Client: The target is a bacterial pyridoxamine 5'-phosphate oxidase family protein: MSAIETMKEVVKTHNLLHIATLDKGRPCLRGVVYAVGDAPNILYFATQKTSRKIAQIKNDPNVAIAIDHDCPAWEDLEKAKYIKGTGTATLIESDEEMKMAFGLLIKKFPFLANLPGDPSDSAGVKIVIKQALVTDNTISFAHTEELNF

The starting design is a 71-residue minibinder: GEEIEVDLSRFSDVDLAVFYTAVFGATTPEPPELIERLKGKSYKVTPEQEAKVRASMRQAAYVLRLMQSPD

Co-folded model of the target and the binder:
């Protein structure tokens, strides 16, 4: 399986990523739930507009991400496939792209379609991965390839 | 048969949205109308539906905690 095929599998089969944002050069890390867009390096999530991560990406869009998997046993780690990457995160401003991104999130998490409240309290964020390190332990221990976008 | 009665009178609006989605499927009419129709009722579900509701509640709690995080 090629590295790009492995990356497609990882982003499609996971719900959580960790994203590091910058606060005046200091890294800040948290988990977000996401949906993959039209390419494996395009990821979307939604969050409260007032959150620190929104203020941080407005100031500096450079981010790092991980979609990783911990296993209860070493035997399961031998099958692990995961990615790390760097790129940008920006607020979605186009109405068309916002509708698409929320539609992708609703497909993964259907209850979001029926939530009460004001949707304008949330922001959509687009992650564009520019460089990914793709690891596939099924090829060999810690077999890692770099992809550029 | 095997129906289980669920008391919706103490459900939050979020819990009602999750319940509705789990029992009746994905998208439906506008959420306010859905929530209004369910408020204050007891509703009978199958054991399979109850299990889906409980799983959906766990998913929703996890997803919302992350989406609504101030971090």
């Amino acid at each position: 399986m090629s590295a790009i095929e492995t990356m497609k599998e990882v982003v499609k089969t996971h719900n959580l990523l960790h994203i590091a944002t910058l606060d005046k050069g200091r890294p800040c890390l948290r988990g977000v739930v996401y949906a993959v867009g039209d390419a494996p390096n395009i990821l979307y999530f939604a969050t409260q507009k007032t959150s620190r991560k929104i203020a941080q990406i407005k100031n500096d869009p450079n981010v790092a991400i991980a979609i990783d998997h911990d296993c209860p046993a070493w035997e399961d780690l031998e099958k692990a496939k995961y990615i790390k990457g760097t790129g940008t995160a920006t607020l979605i401003e186009s109405d068309e792209e916002m509708k698409m991104a929320f539609g992708l999130l609703i497909k993964k998490f259907p209850f979001l379609a029926n939530l009460p409240g004001d949707p304008s309290d949330s922001a959509g964020v687009k992650i564009v991965i520019k460089q990914a390190l793709v690891t596939d332990n099924t090829i060999s221990f810690a077999h890692t390839e770099e992809l550029n976008f | 048969g095997e129906e289980i009665e669920v008391d919706l009178s103490r459900f939050s609006d979020v819990d009602l949205a999750v319940f509705y989605t789990a029992v009746f499927g994905a998208t439906t009419p506008e959420p306010p109308e859905l929530i209004e129709r369910l408020k204050g009722k007891s509703y009978k579900v199958t054991p399979e539906q109850e299990a889906k509701v409980r799983a959906s509640m766990r998913q929703a709690a996890y997803v919302l905690r992350l989406m609504q995080s101030p971090d």

How does it sit?

Consultant: Every structure and outcome here is a model's prediction, with no measurement of binding behind it. The binder's helix 1 lies against target residues P110 to P116, which helix 2 also reaches. Helix 3 runs from target F109 and F111 across the strands bearing V33 and A46, and the binder's tail meets target R30, R52 and K53.

Client: What comes of trial 1, with the binder swaps V14R, E33P and S56Y?

Consultant: By the model, binding is about as likely as before. In helix 1, R14 only grazes target L115 and P116, where valine nestles, while Y56 in helix 3 gains packing and a hydrogen bond with target F111. These may offset each other. The start remains the working design.

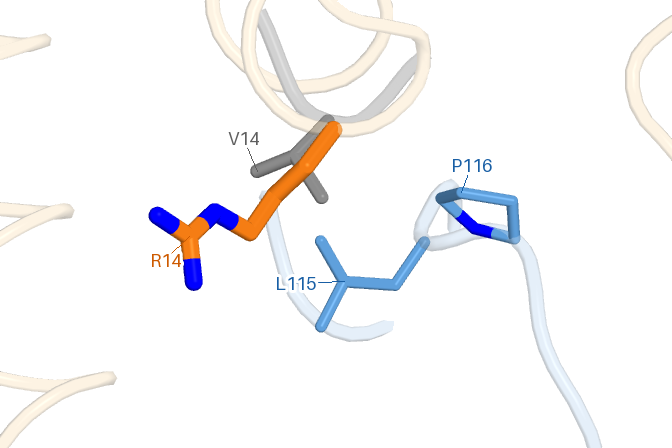
V14R beside target L115 and P116, with the old side chain gray, the new one orange and target residues blue. Here and below, any dashes link polar atoms that lie close in one sampled model; the text follows the consensus of the predictions, so the two can differ.

Client: Trial 2 makes T21I, L66K, P70D and D71E.

Consultant: The model finds this less likely to bind. Binder I21 cannot make threonine's hydrogen bond to target N114. In the tail, E71 keeps its charge but loses the salt bridges to target R30 and R52, which suggests that side-chain length matters too.

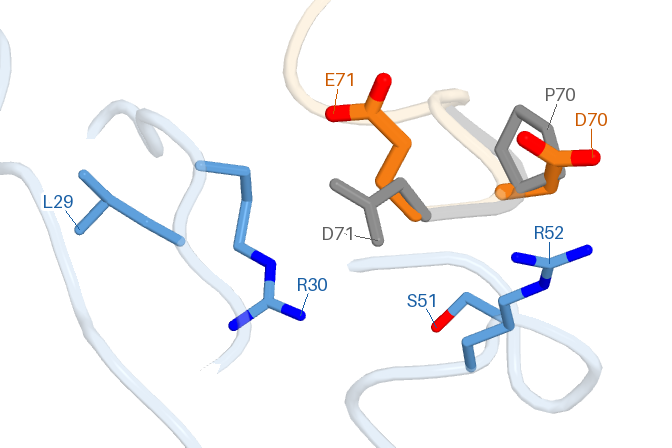
D71E and P70D near target R30, S51 and R52.

Client: And Q59F, V63Y, Q68N and D71Y in trial 3?

Consultant: Binding becomes far less likely, by the model. The new rings on helix 3 both reach target F109 and F111, but binder M67 loses target L112, and neutral Y71 forms no salt bridges. Extra aromatic contact apparently cannot make up for that.

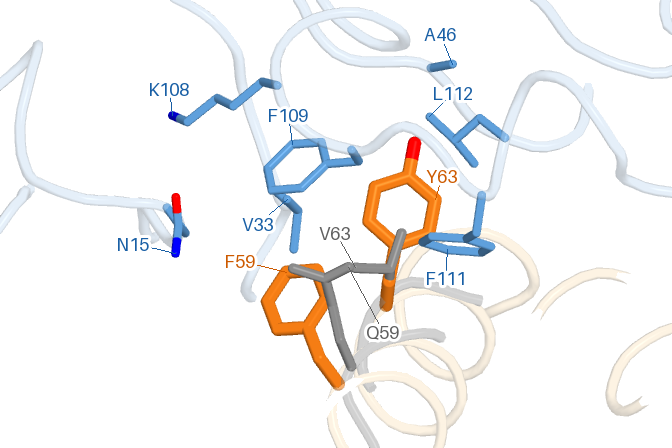
V63Y and Q59F among target V33, F109, F111 and L112.

Client: How does trial 4 fare, with L34S, A60M, L64F and M67L?

Consultant: It is predicted to be much less likely to bind. In helix 3, L67 keeps target A46 but loses L112 and the backbone hydrogen bonds to T47 and Q48. Binder F64 also loses target F111. Larger residues at 60 and 64 may unseat the helix, though no swap is isolated.

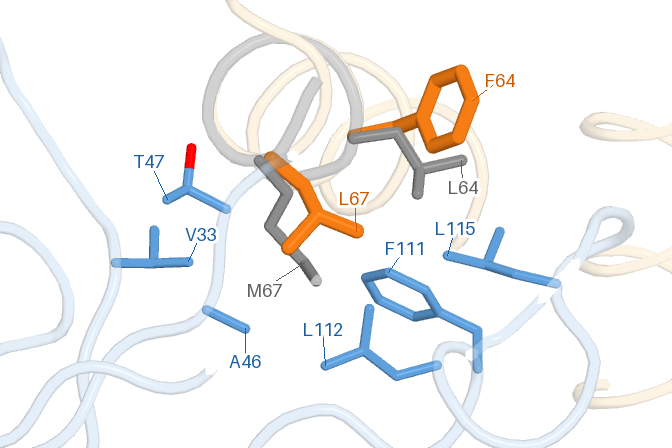
M67L and L64F with target A46, T47, F111, L112 and L115.

Client: Trial 5 brings T28Q, L34N and A60V.

Consultant: The model rates it far less likely to bind. Binder V60 still meets target F111, but helix 1 loses contacts from V18 to that ring and from V14 to target L115. Possibly the branched valine takes up room that alanine leaves free.

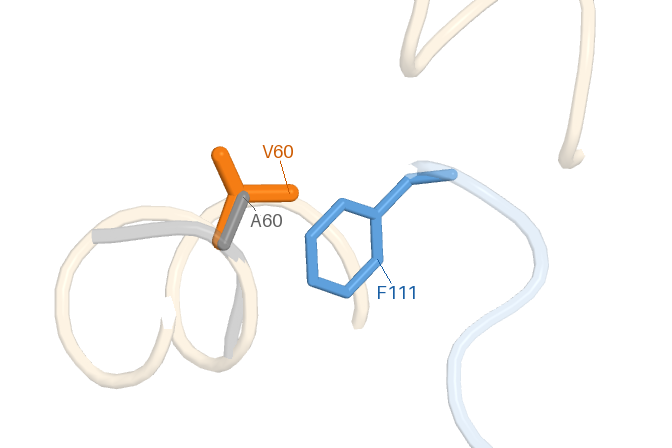
A60V beside target F111.

Client: What about trial 6, with A26P, E30I and R37G?

Consultant: The predicted chance of binding is essentially unchanged. Loop residue P26 settles against target P110, while helix 2 loses touch with target N114 and P116. Binder positions 30 and 37 make no lasting contact either way. Nothing is carried forward.

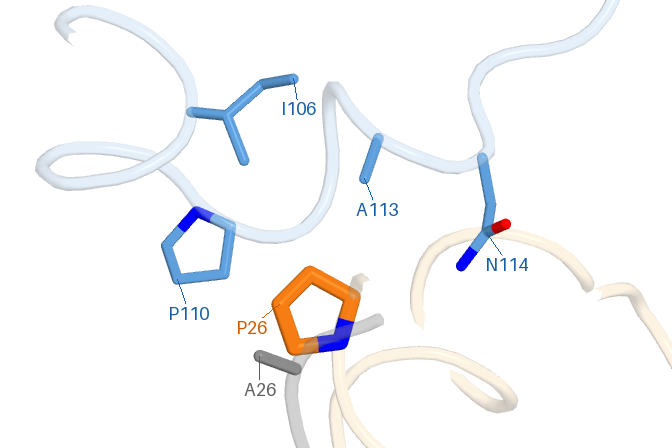
A26P near target P110, A113 and N114.

Client: Trial 7 combines A17I, Q68H and P70W.

Consultant: That is much less likely to bind, by the model. The tail's W70 loses proline's backbone hydrogen bond with target R52, and binder V14 and L64 both leave target L115. Added bulk in helix 1 or the tail could be responsible.

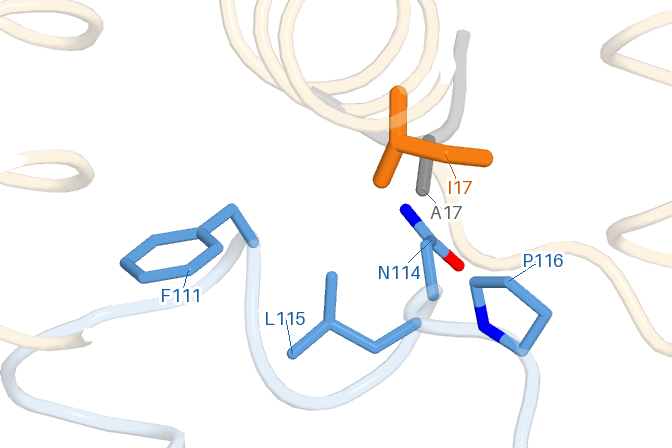
A17I with target F111, N114, L115 and P116.

Client: And trial 8, with P29D, L64Q and P70G?

Consultant: The modelled likelihood of binding falls sharply. Binder L64 rests against target F111 and L115, whereas glutamine merely brushes L115. A polar amide probably suits this greasy patch poorly. Binder G70 keeps its backbone bond, but neighbouring D71 loses one with target K53.

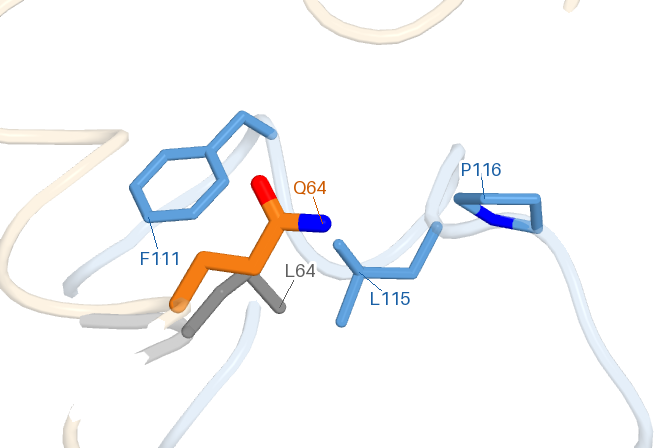
L64Q beside target F111, L115 and P116.

Client: Trial 9 has L34M, Y62F and L66N.

Consultant: The model sees binding as about equally likely, so the working design stands. In helix 3, F62 keeps target V33 and adds L16, while binder N66 shifts from target G31 and V32 to V33. Position 66 seems able to take a polar residue.

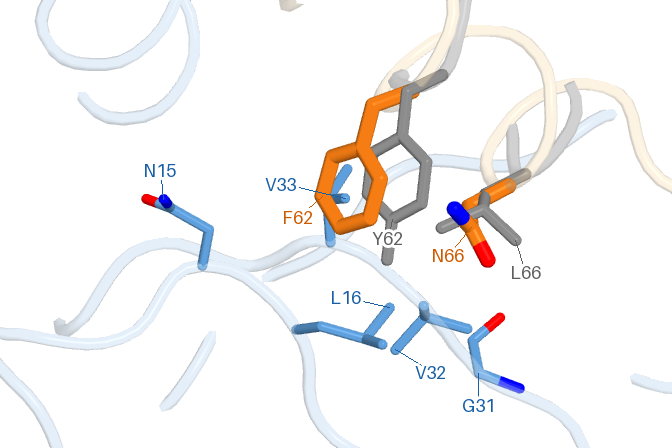
L66N and Y62F with target L16, G31, V32 and V33.

Client: What do A17L, T21V, P70W and D71W do in trial 10?

Consultant: They leave the design far less likely to bind, by the model. The binder cannot be placed reliably, so there are no new contacts to read. Chemically, the swaps remove the hydroxyl facing target N114 and the acidic side chain facing target R30 and R52.

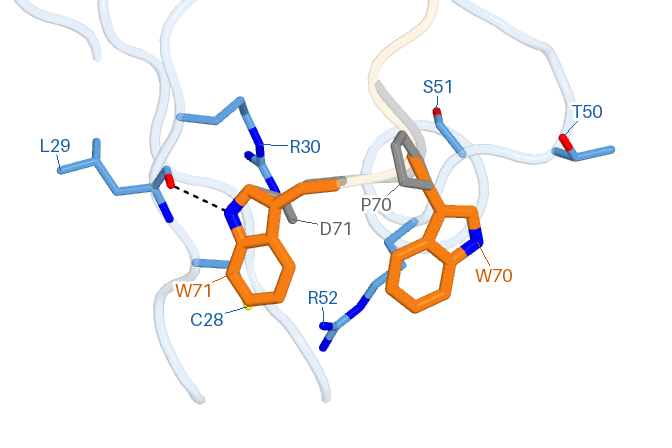
D71W and P70W with target R30, S51 and R52.

Client: Trial 11 makes A26S, A60G, L66M and M67L.

Consultant: Binding is predicted to be much less likely. Binder G60 hardly reaches target F111, and binder L67 again loses target L112 and the bond to T47. Glycine removes a methyl group and tends to loosen helices, so either change could contribute.

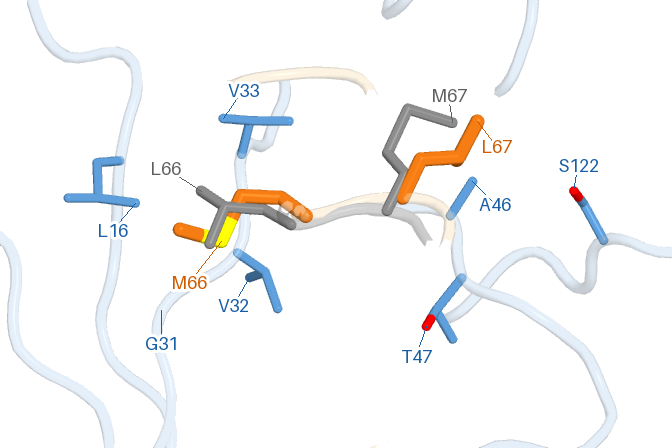
M67L and L66M near target G31, V33, A46 and T47.

Client: How about Y62M, L64I and D71W in trial 12?

Consultant: This one is less likely to bind, according to the model. Binder M62 lets go of target V33, and binder I64 of target L115. The tail's W71 hydrogen-bonds to the backbone of target L29, but that probably does not replace aspartate's salt bridges.

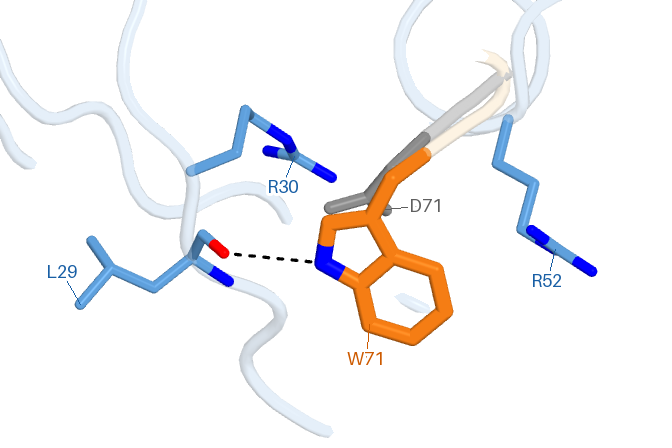
D71W beside target L29, R30 and R52.

Client: Trial 13 introduces V18F, L64E and Q68W.

Consultant: By the model, it is far less likely to bind. No dependable placement emerges, so any explanation is tentative. E64 would put a charge where leucine covers target F111 and L115, and the two larger rings may crowd the interface.

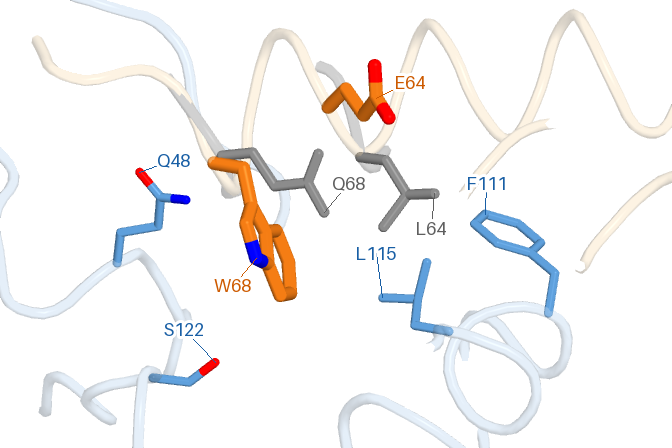
Q68W and L64E with target Q48, F111 and L115.

Client: And Y20I, T27P and Y62F in trial 14?

Consultant: The model makes this more likely to bind, and it becomes the working design. Binder F62 adds target L16. Binder I20 and P27 only skim the target, yet nearby, A17 reaches target L115, the G25 backbone bonds to target N114, and A26 meets target P110. Since Y62F also appears in the neutral trial 9, a better-shaped loop may contribute, perhaps stiffened by proline.

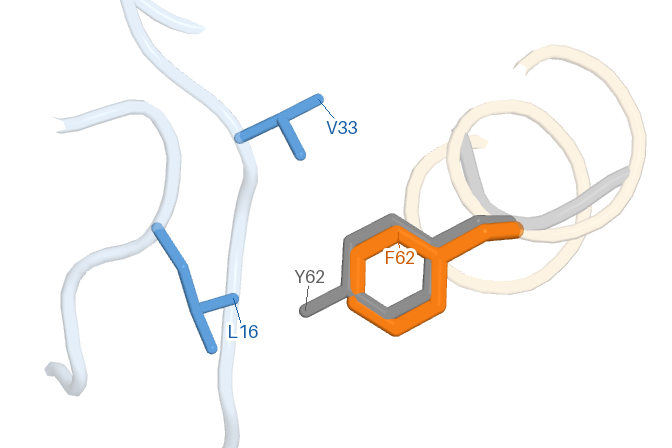
Y62F beside target L16 and V33.

Client: Trial 15 applies V14A, A26G and L66R to that design.

Consultant: The predicted likelihood of binding drops. Binder R66 spreads over target L16, V32 and V33, but the shorter A14 scarcely reaches target L115. In the loop, G26 gives up target P110 and bonds to target N114 in place of G25. Lost hydrophobic contact is a plausible cause.

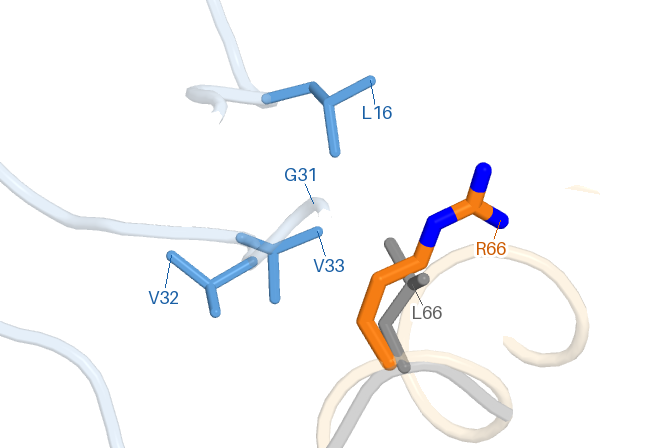
L66R with target L16, G31, V32 and V33.

Client: What happens with R10N, F11E, A26R and K41D in trial 16?

Consultant: It comes out far less likely to bind in the model. Binder R26 loses target P110, and loop residues G25 and T28 each lose a hydrogen bond to target N114. The other swaps make no lasting target contact, though replacing F11 with a charge could disturb the binder's own fold.

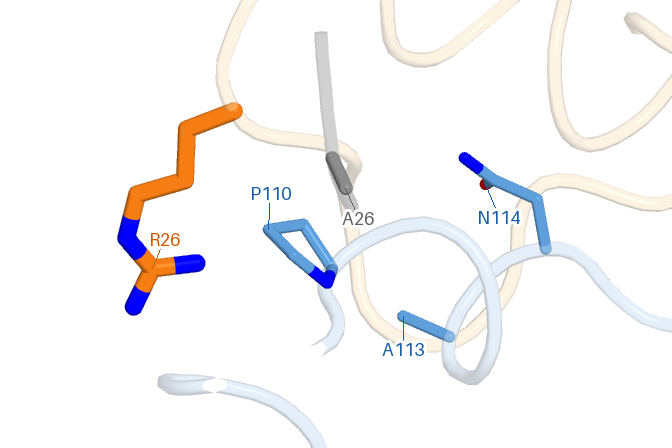
A26R near target P110, A113 and N114.

Client: Trial 17 has T21N, P27H and S69E.

Consultant: Binding is much less likely, by the model. Binder N21 loses threonine's hydrogen bond to target N114, and the G25 and T28 backbones lose theirs, although binder E30 gains one. Binder H27 replaces A26 against target P110. The original arrangement around target N114 appears to matter.

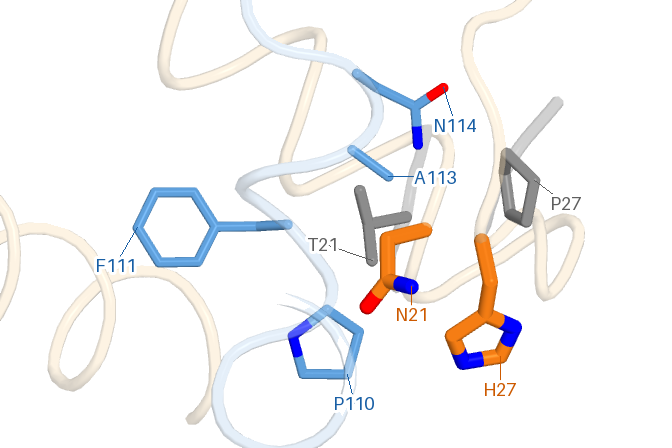
T21N and P27H with target P110, F111 and N114.

Client: And trial 18, with D7S, T28A, S56G and L66R?

Consultant: This is more likely to bind, by the model, and all four swaps enter the working design. Binder R66 trades target G31 for L16 and V33, presumably using its long hydrocarbon stem. Binder A28 loses threonine's side-chain bond to target N114 but keeps the backbone one, while S7 and G56 stay off the target. L66R makes the same contacts in the unfavorable trial 15, so it cannot take sole credit.

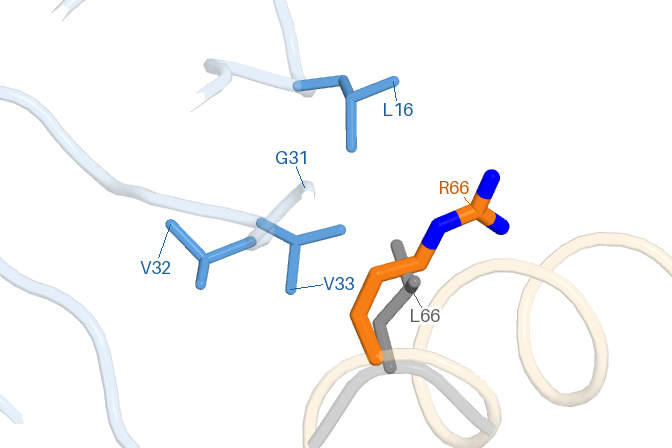
L66R beside target L16, G31, V32 and V33.

Client: Trial 19 makes V14R, I20A, F62L and R66M.

Consultant: The model judges it less likely to bind. Binder L62 loses the ring's contacts with target L16 and V33, M66 keeps only target L16, and R14 just grazes target L115. Thinner coverage of these hydrophobic residues may explain the decline.

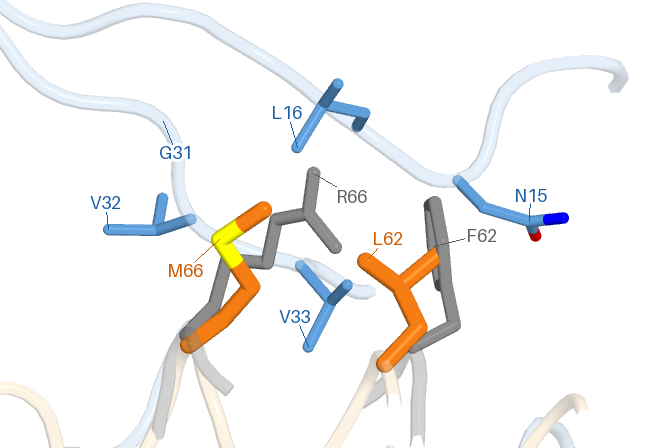
R66M and F62L near target L16, V32 and V33.

Client: Which design is best overall?

Consultant: The one from trial 18, which is predicted to be far more likely to bind than the start, with a confidently modelled interface. It carries D7S, Y20I, T27P, T28A, S56G, Y62F and L66R.

Its sequence is: GEEIEVSLSRFSDVDLAVFITAVFGAPAPEPPELIERLKGKSYKVTPEQEAKVRAGMRQAAFVLRRMQSPD

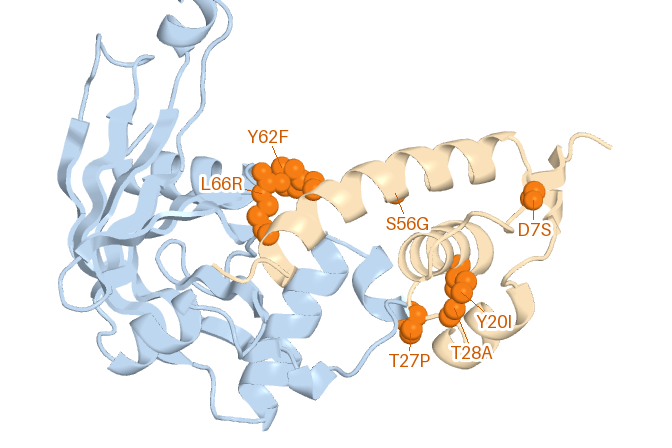
The final complex, with the target pale blue, the binder pale orange and side chains that differ from the start as orange spheres.

Client: So what does this target want from a binder?

Consultant: The swaps come in groups, so each preference is an inference. The predictions favor small and medium hydrophobic side chains around target F109, F111 and L115, supplied by binder V14, A17, V18, A60, V63 and L64. Over target L16 and V33, they favor an aromatic ring at binder position 62, with the more tolerant position 66 alongside. Methionine at binder 67 spans target A46 and L112, which leucine does not.

Among polar contacts, they favor binder T21 and the loop backbone at 25 and 28 hydrogen-bonding to target N114, and a short acid, binder D71, pairing with target R30 and R52. They argue against polar or charged residues at binder 64, either more or less bulk at 60, tryptophan in the tail, and loop changes that break the hydrogen bonds to target N114.